# A nanobody against arsenate reductase

The target was arsenate reductase from *Uliginosibacterium* sp.

Target sequence: MAMTTIYGIKNCDTMRKAFSWLDARRQSYTFIDFKKSPPSRQLLEEWLGRASWQQLINSKGTTWRKLPESDKLGLNSESACQLMLAHPSLIKRPILASGKAFVIGFDQAAYLSIFGDEDA

Starting nanobody, numbered sequentially along the chain: EVQLQASGGGFVQPGGSLRLSCAASGYIFDFNIMGWFRQAPGKEREFVSAIFDGKGTATYYADSVKGRFTISRDNSKNTVYLQMNSLRAEDTATYYCAPSNVIVSGGGISFADYWGQGTQVTVSS

This is the structural model for those sequences.
């Protein structure tokens, strides 16, 4: 059985949708709450090897809007990593890692492919 | 380095059919997702189709090809196929395949940054 980890912030609409989907299908998973367990630098470097920082950072949220403009200028992989370390709320959610699959955001078709059809 | 080899292109009349193949070597089968893109002269590359193969299978199609194209995967041969039926002149393009393990909701499917050689499909009356 593949280990499944879902990352994000507990009180979020897309997180609620993902939890409901997984729970309805009796799927086993570990939830990592960014508020309680901020991602390590090593984890973020791993994620940046798989996806661009533009795909990982939520640039349309309140946390992004409140950042000083100097922090947002000239972003690259390294400076974006530092921003996500300092402000985990910048990271898009949910993030699902299951086996080799890595899903940024909630995507029902992807989840169905990973976990299979439910026979309830 | 991963090598991708797309083949099966050719000349067909409108309404005809072609079957494209994408054979992969190296570590490509560490990826759960394979996809097809196309590029016509003077146009940007566009997404055509993708297949995610896990416990279940998910397929994705651009609206312009839905109902006409079918993507499939044969893991025993490390090969992905694109069956193209009811071909139209606007399907004329070079077709490329690419791998991924990353899906971005609302933003499409993220693919690795190599495309290999493409295969030319020409649909002309």
């Amino acid at each position: 059985m593949a280990m499944t980890t879902i990352y994000g912030i507990k009180n979020c609409d897309t997180m609620r949708k993902a939890f409901s989907w997984l729970d309805a299908r009796r799927q086993s998973y570990t939830f990592i709450d960014f508020k309680k367990s901020p991602p390590s630098r090593q984890l973020l470097e791993e994620w940046l090897g798989r996806a661009s920082w533009q795909q990982l950072i939520n640039s349309k949220g309140t946390t992004w809007r409140k950042l000083p403009e100097s922090d947002k200028l000239g972003l690259n992989s390294e400076s974006a990593c530092q921003l996500m370390l300092a402000h985990p709320s910048l990271i898009k959610r949910p993030i699902l890692a299951s086996g080799k699959a890595f899903v940024i955001g909630f995507d029902q078709a992807a989840y169905l492919s990973i976990f299979g059809d439910e026979d309830a | 380095e991963v090598q991708l080899q797309a083949s099966g292109g050719g000349f067909v009349q409108p309404g005809g059919s072609l079957r494209l193949s994408c054979a992969a070597s190296g570590y490509i089968f560490d990826f759960n997702i394979m996809g097809w893109f196309r590029q016509a002269p003077g146009k940007e590359r566009e997404f055509v189709s993708a297949i995610f193969d896990g416990k279940g299978t998910a397929t994705y199609y651009a609206d312009s090809v839905k109902g006409r194209f079918t993507i499939s995967r044969d893991n025993s041969k490390n090969t992905v196929y694109l069956q193209m039926n009811s071909l139209r002149a606007e399907d004329t393009a070079t077709y490329y395949c690419a791998p991924s393990n990353v899906i971005v909701s609302g933003g499409g499917i993220s693919f690795a940054d190599y495309w290999g050689q493409g295969t030319q499909v020409t649909v002309s009356s």

Every structure and binding outcome here came from a computer prediction, and none was measured.

## CDR3 and CDR1 along the target's strand

The first mutant, S105→L in the nanobody's CDR3, was less likely to bind, by the model. S105 had paired its backbone with target I104, rested against G105 and hydrogen-bonded to the backbone of F106. With leucine, the model found no reliable binding arrangement. A small polar residue may suit this spot, where the target's strand runs into a loop.

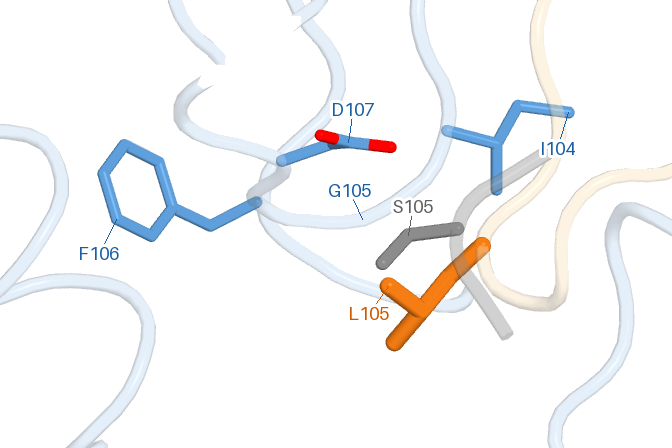
S105→L beside target I104, G105, F106 and D107, with the old side chain in gray, the new one in orange and the target in blue. The close-ups each come from a single predicted structure, whose polar contacts are dashed; the discussion ignores those that don't recur across predictions.

Combining D30→I in CDR1 with A58→G in CDR2 lowered computed binding. D30 had formed a salt bridge with target K100, and A58 had touched the target's helix at A109. Isoleucine cannot pair with a charge and glycine has no methyl group to offer, but the complex was too uncertain to show which loss mattered.

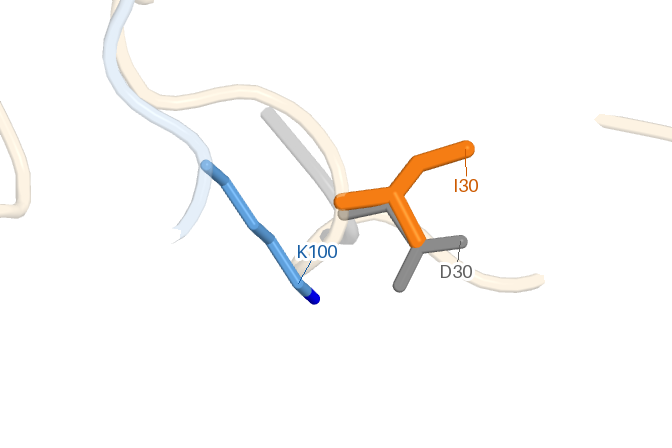
D30→I near target K100, with the mutant laid onto the baseline's pose.

N101→Q with I103→K gave a poorer predicted binder. Both original CDR3 residues had made backbone hydrogen bonds to the target's strand, N101 with F102, and I103 with F102 and I104. I103 had also leaned on target V103 and A110, a nonpolar patch that may be a poor home for lysine's charge. The mutant could not be placed with confidence.

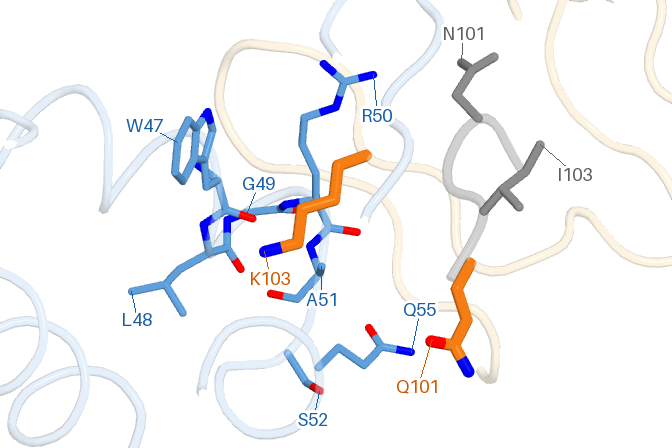
I103→K and N101→Q laid onto the baseline's pose, with target residues W47 to S52 and Q55.

## CDR2 and the target's helices

Computed binding went down with K55→T and S110→H together. In CDR2, K55 had bonded to the backbone of target S113 and lain across F115 and G116, while S110 in CDR3 had hydrogen-bonded to target Q55. Threonine lacks lysine's reach and histidine needs more room than serine, though without a dependable pose neither could be singled out.

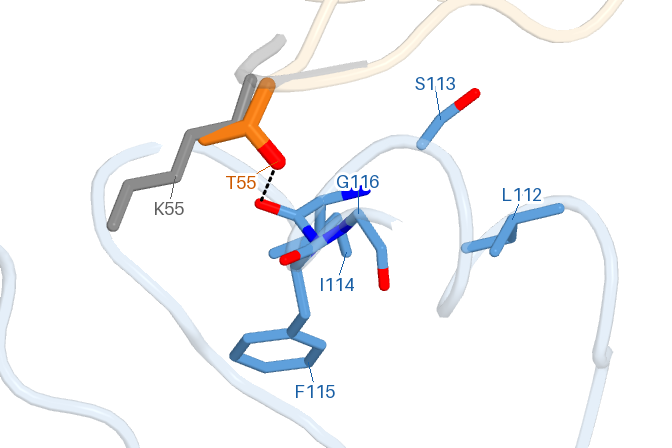
K55→T beside target residues L112 to G116.

The mutant carrying F52→A and K55→W was probably a poorer predicted binder. The nanobody's F52 had covered target S113 and I114, a surface that alanine would leave largely bare. Tryptophan, meanwhile, put a rigid ring system in place of a flexible lysine. The predicted complex was too doubtful to test either explanation.

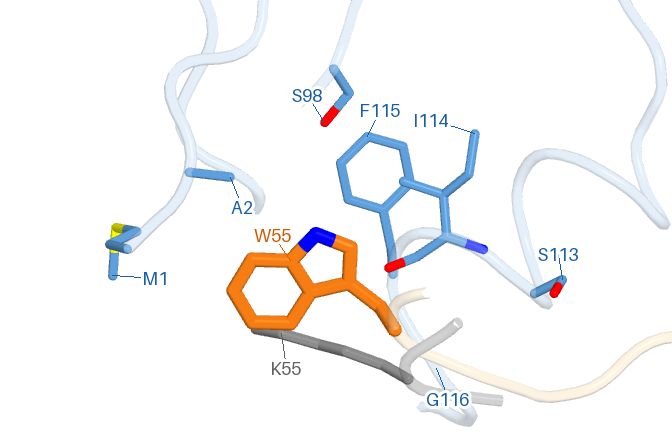
K55→W laid onto the baseline's pose, with target M1, A2, S98 and S113 to G116.

## The strand and its flanks

S105→P made the nanobody less likely to bind, by the model, and left it without a settled position on the target. Proline has neither a backbone NH nor a hydroxyl, so it would be expected to disturb serine's hydrogen bonding to target I104 and F106. Like the leucine result, this suggested that a nonpolar side chain fits poorly here.

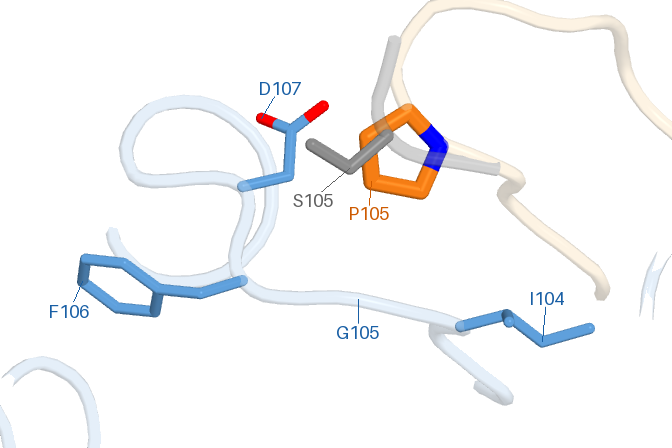
S105→P next to target I104, G105, F106 and D107.

Pairing D30→L with F52→W also reduced computed binding. Leucine removed the charge facing target K100, and tryptophan enlarged the ring that had sat on S113 and I114. Lost attraction or crowding could each be responsible, since no trustworthy structure emerged.

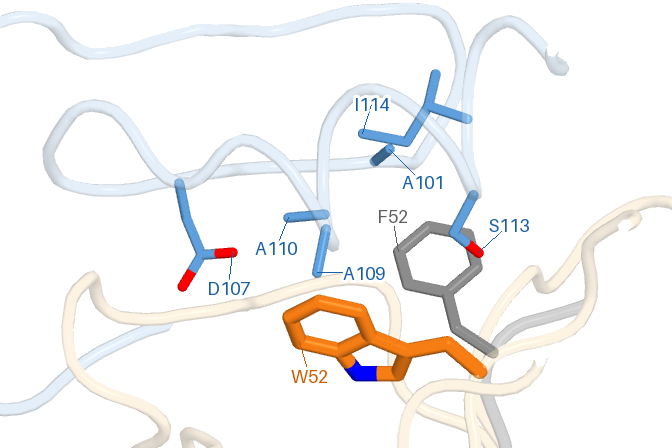
F52→W among target A101, D107, A109, A110, S113 and I114.

D30→H together with V104→I produced a poorer predicted binder. The nanobody's V104 had nestled against target Q55 and I104, and isoleucine added just one carbon there. Histidine could not replace aspartate's negative charge opposite target K100. Again the placement was uncertain, and because D30 had changed only alongside other substitutions, its importance remained an inference.

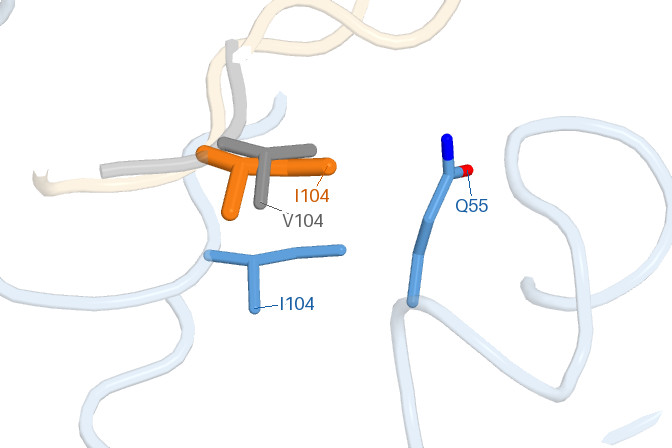
The nanobody's V104→I beside target Q55 and I104.

With I103→Y and V104→W, computed binding fell. The original aliphatic pair had fitted along the target's strand, with I103 supplying backbone bonds to F102 and I104. Adjacent aromatic rings may have been too bulky for that close approach, but the model offered no convincing complex to inspect.

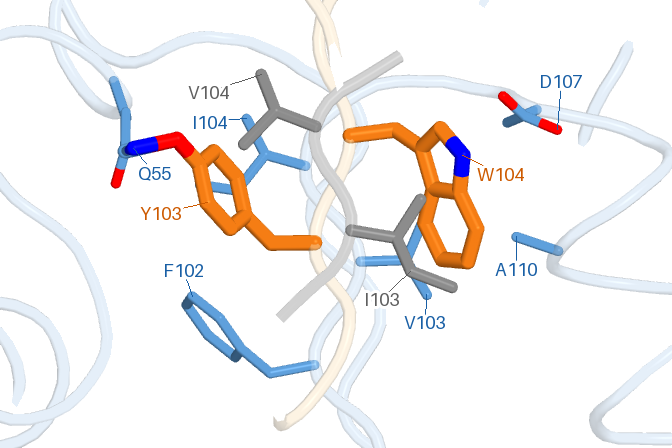
I103→Y and V104→W with target Q55, F102, V103, I104, D107 and A110.

The mutant with G56→R and I103→L was far more likely to bind, by the model. In CDR2, G56 had offered only a backbone bond to target S113. Arginine kept a hydrogen bond to that residue, lay against L112 and formed a salt bridge with D117, making use of both its long hydrocarbon stem and its charged tip.

In CDR3, L103 preserved the backbone pairing with target F102 and I104 and still touched A110, but traded contact with V103 for D107. The nanobody's G106 also gained a backbone hydrogen bond to D107. Neither substitution was tried alone, so the credit belonged to the pair, and both were carried into the new baseline.

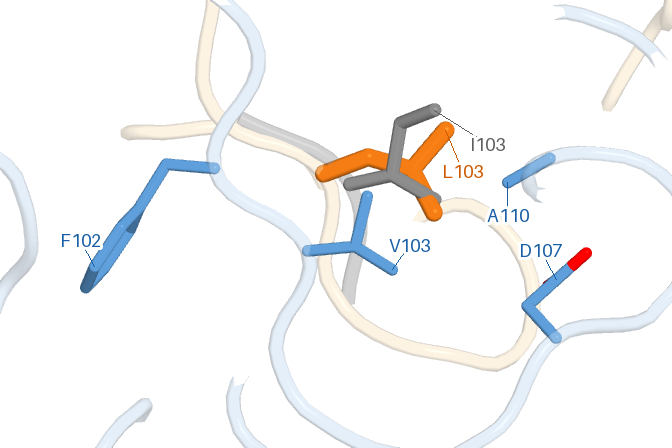
I103→L beside target F102, V103, D107 and A110.

## CDR3 near the target's R50

On that baseline, S110→G raised computed binding sharply. The serine, which by then hydrogen-bonded to the backbone of target R50, gave way to a glycine that only grazed R50, A51 and Q55. Its neighbor F111, however, settled against target G49 and R50 and made a backbone bond with R50, while the nanobody's V104 lost contact with target I104.

Removing the side chain apparently gave the loop the room or flexibility to seat F111, which seemed to outweigh the lost contacts. G110 joined the baseline.

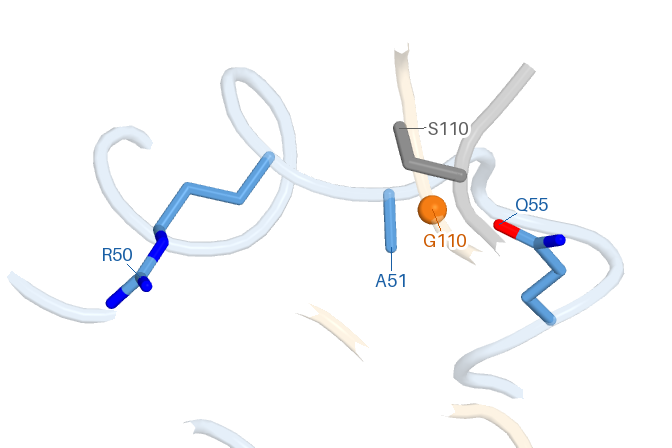
S110→G near target R50, A51 and Q55.

## The edges at K100 and A109

N101→W was a poorer predicted binder than this baseline. Tryptophan retained asparagine's contact with target K100 and its backbone bond with F102, but the salt bridge from the nanobody's D30 to K100 disappeared. The large ring may have disturbed that charge pair while gaining no new partner of its own.

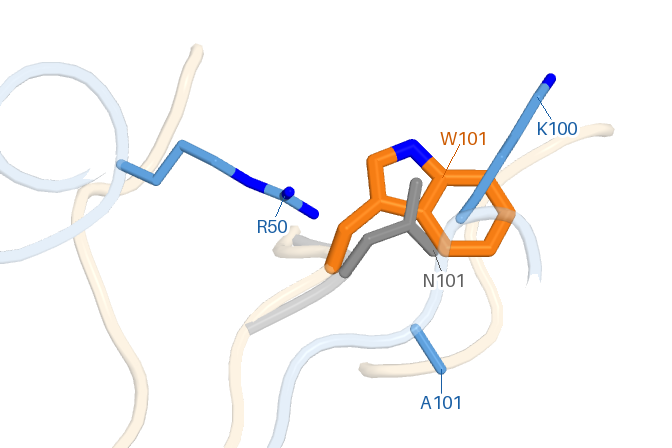
N101→W beside target R50, K100 and A101.

Computed binding dropped steeply with A58→K. Lysine still touched target A109, as alanine had, but the nanobody's framework residue Y60 lost the hydrogen bond and close contact it had by then formed with target D107. A long, charged side chain against the helix may have unsettled the neighboring tyrosine.

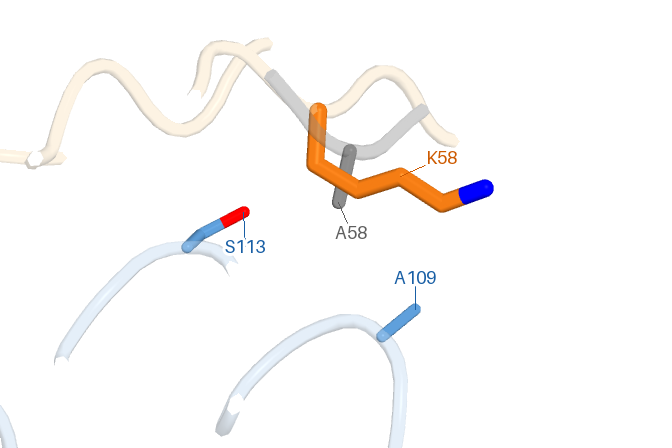
A58→K next to target A109 and S113.

## CDR3 between R50 and Q55

I109→F with G110→T left the nanobody much less likely to bind, by the model. I109 had made a backbone hydrogen bond to target Q55, whereas phenylalanine only brushed it. Threonine touched target A51 and hydrogen-bonded to Q55, and the nanobody's V104 regained contact with target I104. Yet F111 lost its hold on G49 and R50, backbone bond included, although the pairing obscured which substitution caused this.

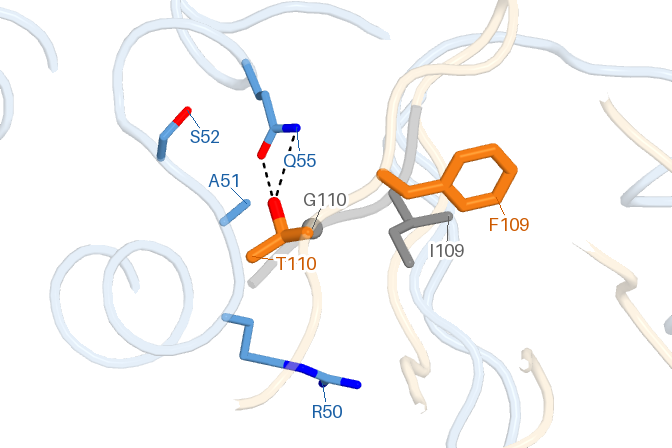
G110→T and I109→F with target R50, A51, S52 and Q55.

G110→F alone gave a far poorer predicted binder. The new ring spread over target R50, A51 and S52, and the nanobody's V104 again reached target I104, but F111 lost the same contacts with G49 and R50. Serine, threonine and phenylalanine at position 110 had all come without those F111 contacts, suggesting that glycine's value lay in making way for its neighbor.

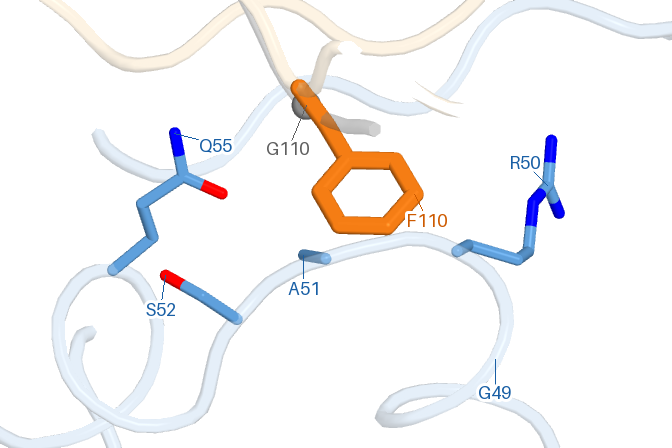
G110→F beside target G49, R50, A51, S52 and Q55.

## The complex as a whole

The best design carried G56→R, I103→L and S110→G. It was a far better predicted binder than the starting nanobody, with a confidently modelled interface.

Final sequence: EVQLQASGGGFVQPGGSLRLSCAASGYIFDFNIMGWFRQAPGKEREFVSAIFDGKRTATYYADSVKGRFTISRDNSKNTVYLQMNSLRAEDTATYYCAPSNVLVSGGGIGFADYWGQGTQVTVSS

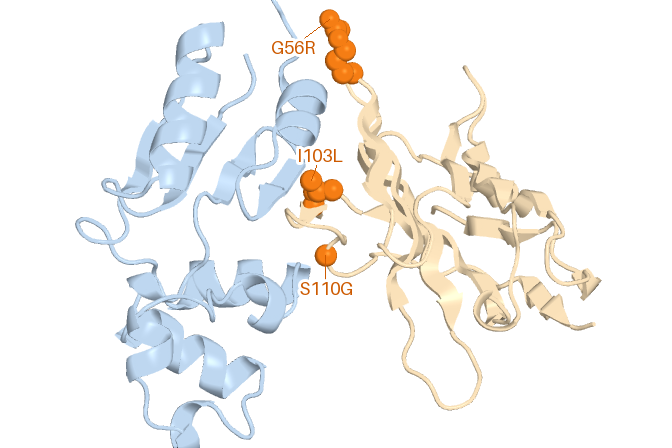
The final complex, with the target in pale blue, the nanobody in pale orange and the side chains that differ from the start as orange spheres.

The predictions favor a CDR3 that pairs its backbone with the target's strand at F102 and I104. That stretch appears to suit a modest polar residue at nanobody position 101, aliphatic side chains at 102 to 104, and serine at 105. Farther along, they favor I109 bonding to target Q55 and glycine at 110, leaving F111 free to cover target G49 to S52.

Against the target's helix from A109 to F115, the favored design offers phenylalanine at 52, long side chains at 55 and 56, a small residue at 58, and Y60 reaching to target D107. R56 kept its contacts with target L112 and S113, but its salt bridge to D117 was absent from the final model, so that pairing is less certain. An acidic residue at nanobody position 30 complements target K100.

The predictions argue against leucine or proline at 105, tryptophan at 101, lysine at 58 and a side chain at 110. Evidence against charge at 103 or aromatic rings at 103 and 104 is weaker, since it came from paired substitutions. Above all, they discourage added bulk that costs a neighboring residue its contacts with the target.